Client: The target is the antitoxin component of a Bifidobacterium toxin-antitoxin system, possibly just one domain, and my binder is a nanobody.

Target sequence: MQRRYADQRFRDDTNLIRLAEHLARASRDANAVASAQELEADYMRFNSVAMDMVQAQEAVRKLSDGFLEEVPQLPWHELRGLRNAIVHEYDEIDPDALYVTATVDVPRLLAQLQPYLDAIED

Starting nanobody: QVQLVESGGGLVQPGGSLRLSCAASRSISSFSAVGWYRQAPGKERESVASHLTETRINYADSVKGRFTISRDNAKNTVYLQMNSLKPEDTAVYYCTTRAPFGPRFSWGQGTQVTVSS

The two are predicted to dock like this:
Amino acid sequence: MQRRYADQRFRDDTNLIRLAEHLARASRDANAVASAQELEADYMRFNSVAMDMVQAQEAVRKLSDGFLEEVPQLPWHELRGLRNAIVHEYDEIDPDALYVTATVDVPRLLAQLQPYLDAIED
Amino acid sequence: QVQLVESGGGLVQPGGSLRLSCAASRSISSFSAVGWYRQAPGKERESVASHLTETRINYADSVKGRFTISRDNAKNTVYLQMNSLKPEDTAVYYCTTRAPFGPRFSWGQGTQVTVSS
């Protein structure tokens, strides 16, 4: 197992926390409505969930290769392209894709991340 | 990629029933969404039913109480039970699925449902 240097570990822990915070907020906000149509109609909520996905992708981009190698079972390839998971061909946000990602995919990912979040020391 | 093949369409009289099936080429147990859309001649494609989680099953208002979506993960099959069919239900019905964090939905080729006397 390759060990990360202390400086790199701190940055990875910071970005992992940011990732989880954005995902949890997106999931909570999307789950407050019953459908993709209701999410799209609530424009402020819709934009907030979408922005949280963009910020989540930025946090993933900043995670080191060393960290990704320690957690190879997570879908890092898809997460580095998370914006692509929520847009149409012309870079418009797809409400159906956003709603499914936030309400189904994100909670499953958060459950997988939890042991690593719990391991972060204060 | 997943391939989806719909079956069970046909001609039926008003008030009749049909059960549509959608066979997937891969396991559907890990998919984040399954659903049915339909498109009538001259109209836009519309969502009919979606199954996201056990507590998030949605139906179009026009089919509530008459249609039931279900899935059988052991058979890699999604179903649409259609009861009390009306001429307005005449359309091509499409099965859809989405993998976790996938960039797009996968679609079948569709099956024709025609409701007429």
């Amino acid at each position: 197992m390759q060990r990360r240097y202390a400086d790199q570990r701190f940055r990875d822990d910071t970005n992992l926390i940011r990732l989880a915070e954005h995902l949890a907020r997106a999931s909570r906000d999307a789950n407050a409505v019953a459908s993709a149509q209701e999410l799209e109609a609530d424009y402020m909520r819709f934009n907030s969930v979408a922005m949280d996905m963009v910020q989540a992708q930025e946090a993933v981009r900043k995670l080191s290769d060393g960290f990704l190698e320690e957690v190879p079972q997570l879908p890092w390839h898809e997460l580095r392209g998370l914006r692509n998971a929520i847009v149409h061909e012309y870079d418009e946000i797809d409400p159906d894709a956003l709603y499914v990602t936030a309400t189904v995919d994100v909670p499953r990912l958060l459950a997988q991340l939890q042991p690593y979040l719990d391991a972060i020391e204060d | 990629q997943v391939q989806l093949v719909e079956s069970g369409g046909g001609l039926v009289q008003p008030g009749g029933s049909l059960r549509l099936s959608c066979a997937a080429s891969r396991s559907i147990s890990s998919f984040s969404a399954v659903g049915w859309y339909r498109q009538a001649p001259g109209k836009e494609r519309e969502s009919v039913a979606s199954h996201l989680t056990e507590t998030r099953i949605n139906y179009a208002d026009s089919v509530k109480g008459r249609f039931t979506i279900s899935r059988d993960n052991a058979k890699n099959t999604v179903y649409l039970q259609m009861n009390s069919l009306k001429p307005e239900d005449t359309a091509v019905y499409y099965c859809t699925t989405r993998a976790p964090f996938g960039p797009r939905f996968s679609w079948g080729q569709g099956t024709q449902v025609t409701v007429s006397s």

Where is the site?

Consultant: It is mostly helical, centered on the target's stretch from Asp94 to Leu109. Numbering is sequential along each chain, with no antibody scheme. Every structure and every shift in binding here is computed, and none is verified by experiment.

Client: Swapped residues are the binder's, their contacts are the target's, and the template means the best design so far. What about N58L? In CDR2, Asn58 hydrogen-bonds to the backbone of Ala34.

Consultant: The mutant scores level with the template, which stays. Leucine gives up that bond and only grazes Ala34 and Tyr99, so the bond seems dispensable.

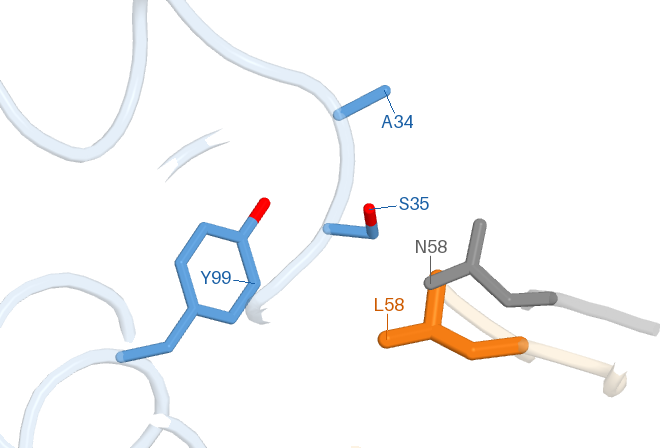
N58L beside target Ala34, Ser35 and Tyr99, with the old side chain gray, the new one orange and the target blue. Only one of the repeated predictions is pictured each time, with dashes for its possible hydrogen bonds; the text follows the consensus of the predictions, so the two can differ.

Client: And E54D, R98Q and A99P? Glu54 in CDR2 has no lasting partner. In CDR3, Arg98 contacts Ala97, hydrogen-bonds to Thr101 and the Ala85 backbone, and salt-bridges Asp105, which Ala99 brushes.

Consultant: This is a better predicted binder and becomes the template. Gln98 keeps the Thr101 bond, bonds to the Ala97 backbone and lies against Ala97 and Val100, while Asp54 and Pro99 add little. Binder Phe101 and Pro103 gain packing, though Ser32, Ala33 and Leu52 lose some. A shorter, neutral side chain may fit this helix better, but no swap is isolated.

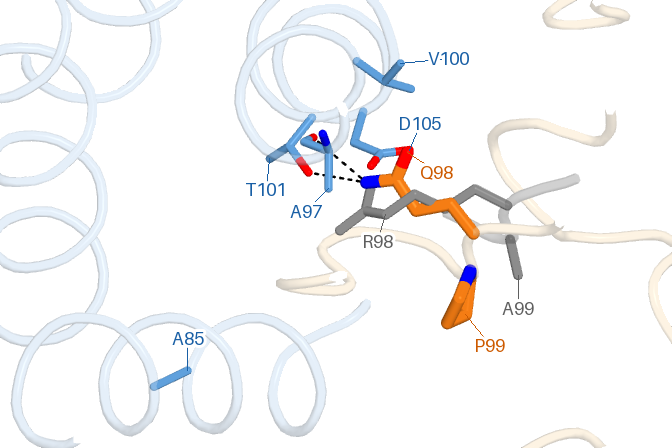
R98Q and A99P with target Ala85, Ala97, Val100, Thr101 and Asp105.

Client: What of S32D, P100L and P103L? Ser32 in CDR1 hydrogen-bonds to Asp105. In CDR3, Pro100 skims Glu78 and Asp105, while Pro103 rests on Ala85 and shares a backbone bond with Asp94.

Consultant: It scores below the template. Leu100 meets Asp105 and Leu103 reaches Ile86, Ile93 and Leu98, but Asp32 loses the bond to Asp105. Charge repulsion there, or a looser loop without its prolines, could outweigh the extra packing.

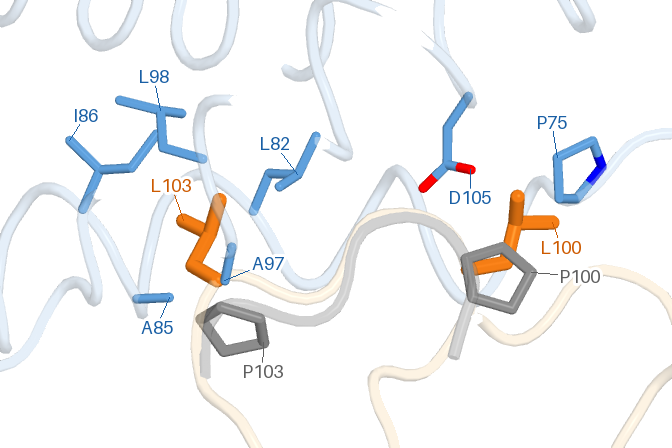
P103L and P100L among target Leu82, Ala85, Ile86, Leu98 and Asp105.

Client: How about G102S? Gly102 in CDR3 lightly touches Ala97 and Thr101.

Consultant: The prediction is essentially unchanged, and the template stands. Serine makes the same faint contacts, so a small side chain apparently fits.

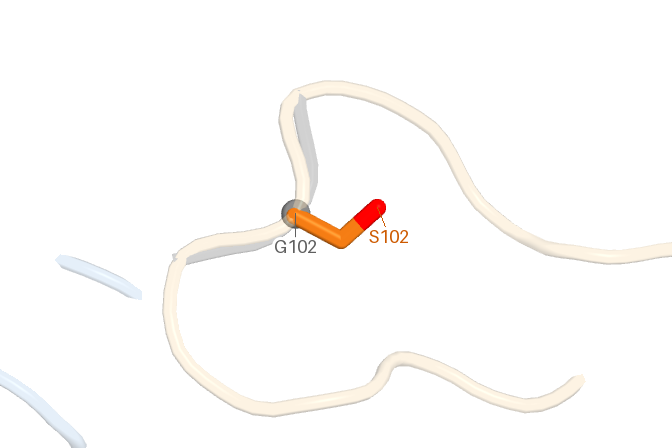
G102S, with no target residue near enough to draw.

Client: And P99V, where Pro99 just brushes Asp105?

Consultant: It ties with the template and is not kept. Valine is equally peripheral, and binder Ala33 regains Val100 without evident benefit.

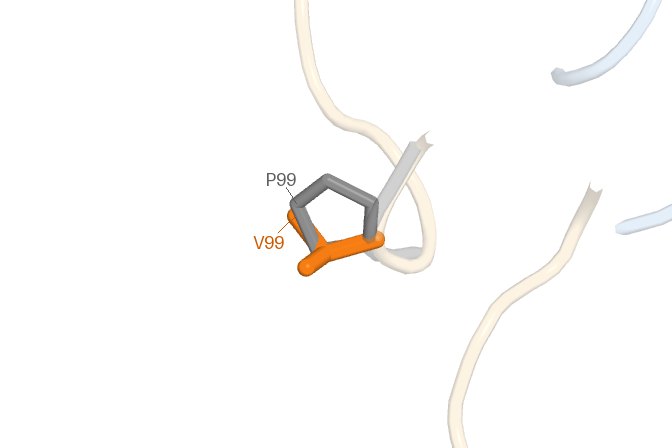
P99V, with no target residue in drawing range.

Client: What about N58L on this template, where Asn58 has no stable partner?

Consultant: Here it is a better predicted binder and becomes the template. Leu58 settles against Tyr99. Binder Ala33, Leu52 and Arg56 gain contacts along that helix, while Pro103 and Phe105 lose some. Leucine now has no bond to displace and meets the ring more fully, which may explain why the background matters.

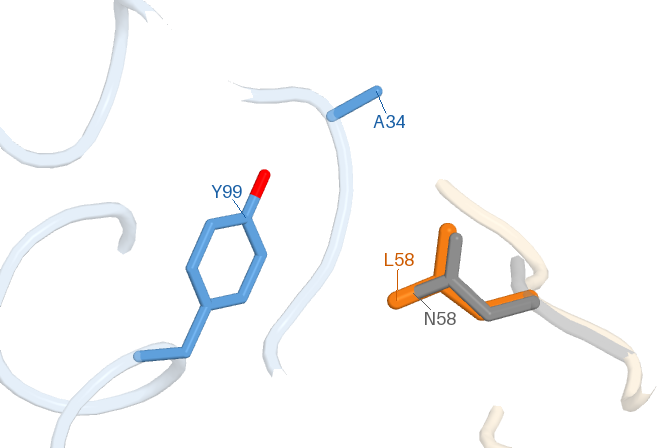
N58L near target Ala34 and Tyr99, with the earlier binder overlaid on the new pose.

Client: Take S32N, L52I and D54Y. Ser32 bonds to Asp105. In CDR2, Leu52 covers Val100 and Val104, and Asp54 grazes Thr103 and Val104.

Consultant: The mutant scores far below the template and has no reliable placement, so contacts cannot explain it. Isoleucine's branching might fit the valines badly, but any of the swaps could be responsible.

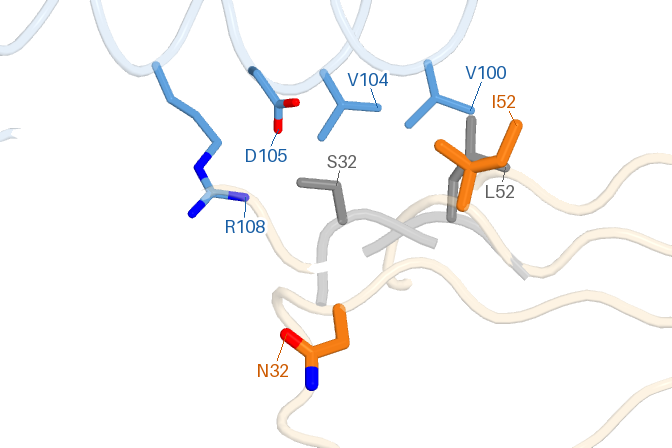
L52I and S32N overlaid on the template's pose, by target Val100, Val104, Asp105 and Arg108.

Client: What does R104W do? Arg104 in CDR3 salt-bridges Asp94 and Asp96 and leans on the latter.

Consultant: It is a much poorer predicted binder, with no trustworthy pose. Tryptophan is bulky and cannot pair with two carboxylates, so those salt bridges probably help anchor the loop.

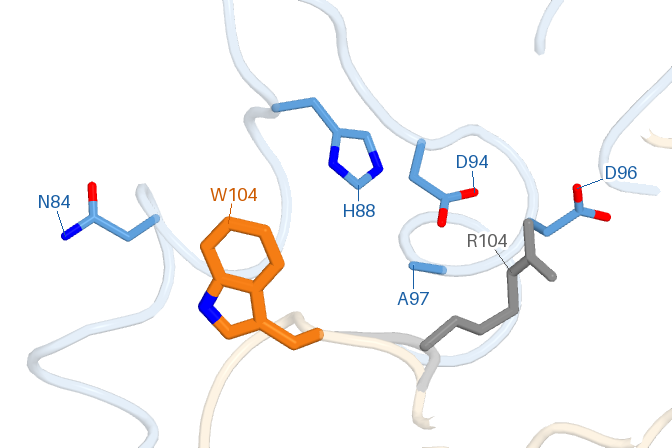
R104W overlaid on the template's pose, near target His88, Asp94 and Asp96.

Client: And T53F? Thr53 in CDR2 lies just within reach of Val104 and Arg108.

Consultant: That scores far below the template. The nanobody docks differently, with Phe53 against Arg18, Glu21, His22 and Arg25. Perhaps the ring is awkward at the original site, though the contacts do not show why.

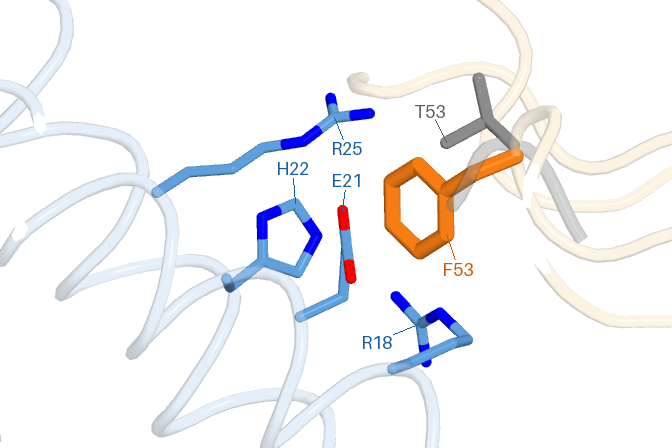
T53F with target Arg18, Glu21, His22 and Arg25, the earlier binder overlaid on the new pose.

Client: Consider S32G, L52F and F101Y. Ser32 bonds to Asp105 and Leu52 covers the valines. Phe101 in CDR3 nestles among Pro75, Leu79, Thr101, Asp105, Val106 and Leu109, its backbone bonded to Asp105.

Consultant: Predicted binding is far poorer, and the docking is uncertain. The lost serine bond, extra bulk at 52 and a hydroxyl in a largely nonpolar pocket are all plausible causes.

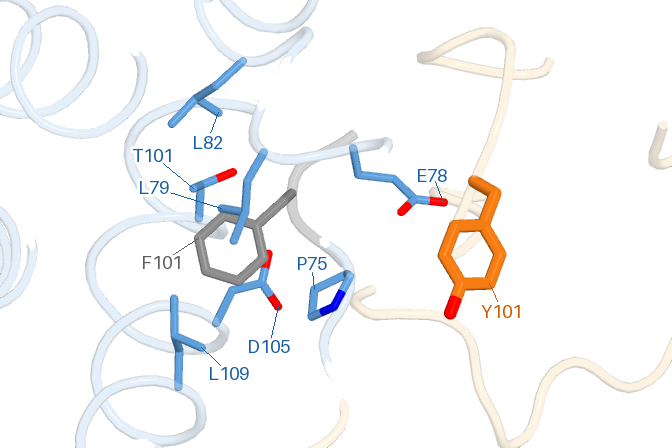
F101Y overlaid on the template's pose, amid target Pro75, Leu79, Thr101, Asp105 and Leu109.

Client: How about L58Y, P99A and F105L? Leu58 sits against Tyr99, Pro99 brushes Asp105, and Phe105 in CDR3 has no consistent contact now.

Consultant: This scores above the template and replaces it. Tyr58 spreads across Ser35, Ala36, Gln37 and Tyr99 and hydrogen-bonds to Asp96. The binder's framework Ser47 also bonds to Asp96, and its Arg56 to Asn31. Ala99 and Leu105 remain peripheral, so the tyrosine's ring and hydroxyl are the likeliest, though unisolated, explanation.

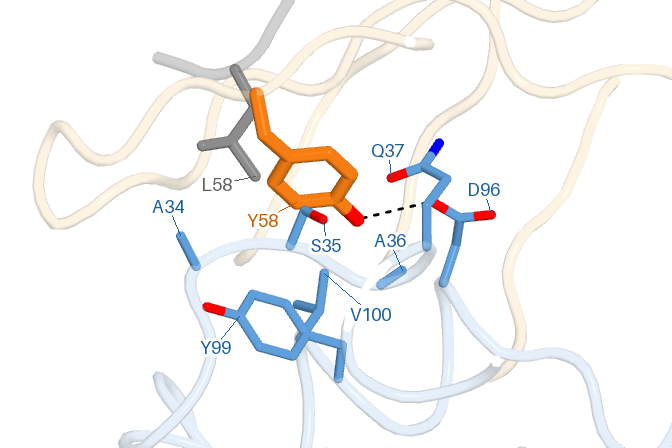
L58Y with target Ser35, Ala36, Gln37, Asp96 and Tyr99.

Client: And S50D? Ser50 in CDR2 makes glancing contact with Asp96.

Consultant: It is a far poorer predicted binder, without a dependable pose. A larger, negative side chain probably crowds and repels Asp96.

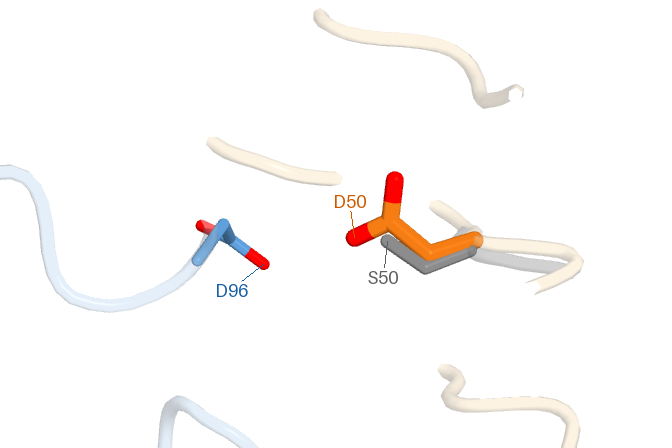
S50D overlaid on the template's pose, beside target Asp96.

Client: What of L52P, Y58W and F101Y? Leu52 covers the valines, Tyr58 spans Ser35 to Gln37, Tyr99 and Asp96, and Phe101 fills the pocket by Leu79.

Consultant: The mutant scores far below the template, and its placement is unresolved. Proline may distort CDR2, tryptophan lacks the hydroxyl, and Tyr101 adds one among nonpolar neighbors. Their effects cannot be separated.

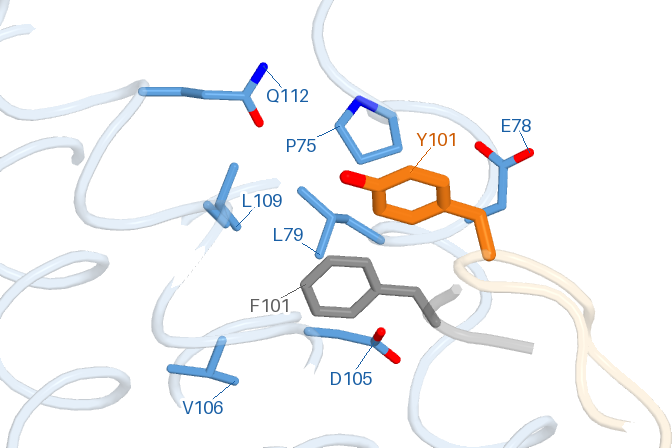
F101Y overlaid on the template's pose, near target Pro75, Leu79, Val106 and Leu109.

Client: Now S32K, S50D and R104Q? Ser32 bonds to Asp105, Ser50 grazes Asp96, and Arg104 pairs with Asp94 and Asp96.

Consultant: It is a much poorer predicted binder, with no credible pose. S50D does that alone, so little can be concluded about the others, although glutamine cannot form arginine's salt bridges.

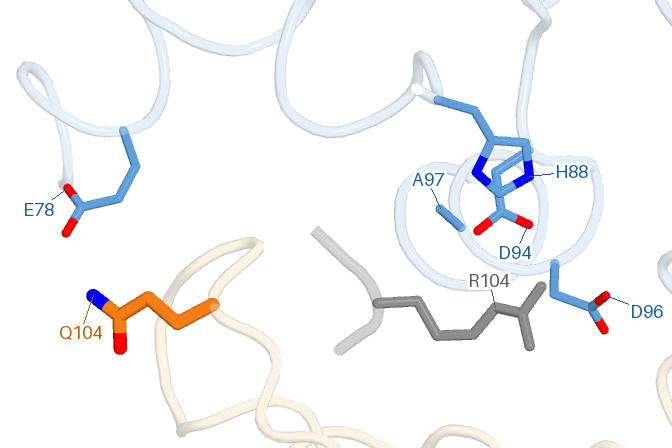
R104Q overlaid on the template's pose, by target His88, Asp94 and Asp96.

Client: What about Y58N, Y59R and G102D? Tyr58 has its broad contact and Asp96 bond, neighboring Tyr59 skims Gln37, and Gly102 skims Ala85.

Consultant: This scores far below the template. The pose shifts, Asn58 and Arg59 engage nothing steadily, and Asp102 only brushes Ala97 and Thr101. Binder Ser47 and Arg56 each lose a bond, despite gains at Tyr37 and Pro103. Losing the ring at 58 likely contributes, as might more negative charge facing an acidic site.

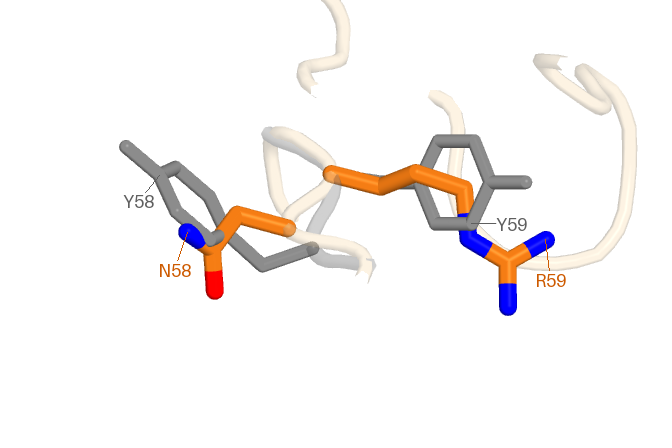
Y58N and Y59R, with the earlier binder overlaid on the new pose and no target residue near enough to draw.

Client: And T53Y, R56S and Y58F? Thr53 grazes Val104 and Arg108. Arg56, also in CDR2, bonds to Asn31 and Tyr99 and lies along that ring. Tyr58 spans its patch and bonds to Asp96.

Consultant: It is a poorer predicted binder. Tyr53 gains Arg108, but Ser56 loses hold of the target and Phe58 keeps only Ser35 and Tyr99. The new packing apparently cannot repay the missing hydrogen bonds.

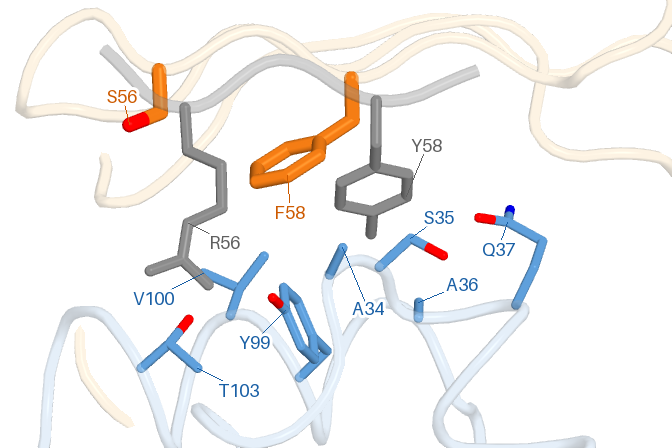
Y58F and R56S with target Ser35, Ala36, Gln37 and Tyr99.

Client: How do S50Y, F101L and R104K fare? Ser50 grazes Asp96, Phe101 fills its pocket, and Arg104 bridges both aspartates.

Consultant: They score far below the template. Tyr50 bonds to the Ala36 backbone, but binder Arg56 leaves Tyr99. Leu101 keeps its backbone bond and gains Glu78, yet loses Thr101, Val106 and Leu109. Lys104 merely brushes Ala97. Crowding, an underfilled pocket and lost salt bridges may all count.

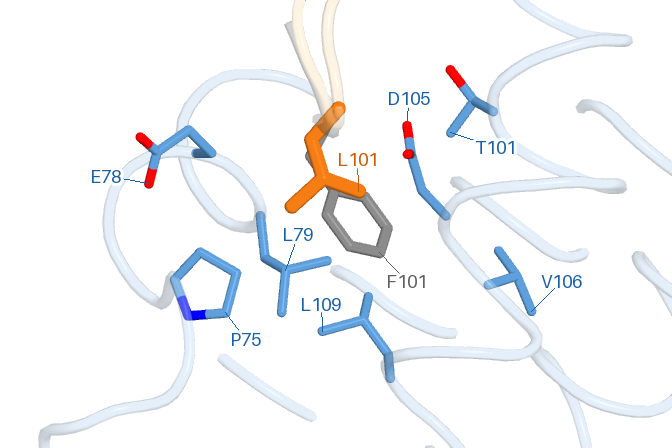
F101L among target Pro75, Glu78, Leu79, Asp105, Val106 and Leu109.

Client: What about L52K, D54M and Y58N? Leu52 covers the valines, Asp54 grazes Thr103 and Val104, and Tyr58 holds its patch and Asp96.

Consultant: The mutant is a far poorer predicted binder, and no convincing pose emerges. A charge against the valines and the loss of the ring are both reasonable suspects.

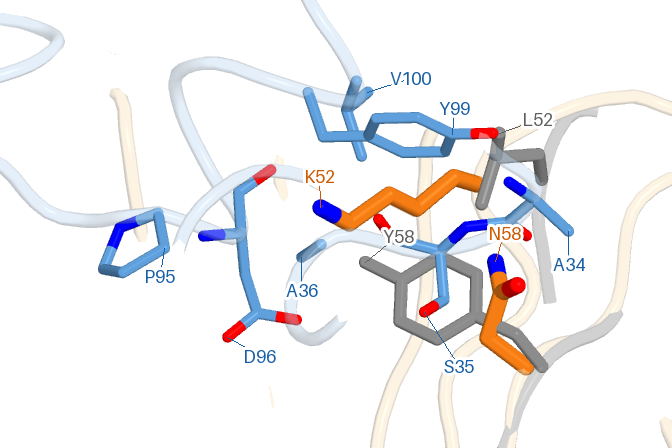
Y58N and L52K overlaid on the template's pose, near target Ala36, Asp96, Tyr99 and Val100.

Client: Which design is best overall?

Consultant: The current template, which carries E54D, N58Y, R98Q and F105L, with position 99 back to alanine. It is a far better predicted binder than the start, with a confidently modelled interface.

Final nanobody: QVQLVESGGGLVQPGGSLRLSCAASRSISSFSAVGWYRQAPGKERESVASHLTDTRIYYADSVKGRFTISRDNAKNTVYLQMNSLKPEDTAVYYCTTQAPFGPRLSWGQGTQVTVSS

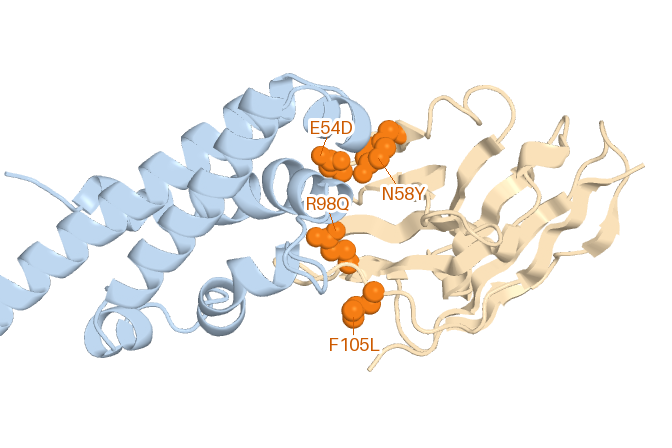
The whole final complex, with the target pale blue, the binder pale orange and side chains that differ from the start as orange spheres.

Client: So what does this target want?

Consultant: The predictions favor partners for its aspartates: binder Arg104 for Asp94 and Asp96, the hydroxyls of Tyr58 and Ser47 for Asp96, and Ser32 for Asp105. They favor nonpolar cover, with binder Phe101 in the pocket by Leu79, Val106 and Leu109, and Leu52 over Val100 and Val104. Binder Arg56 and Tyr58 both engage Tyr99, while neutral Gln98 fits Ala97 and Thr101. Much of this rests on combined swaps, and binder positions 99 and 102 tolerate modest changes. The clearest things to avoid, each seen alone, are aspartate at 50, phenylalanine at 53 and tryptophan in place of Arg104.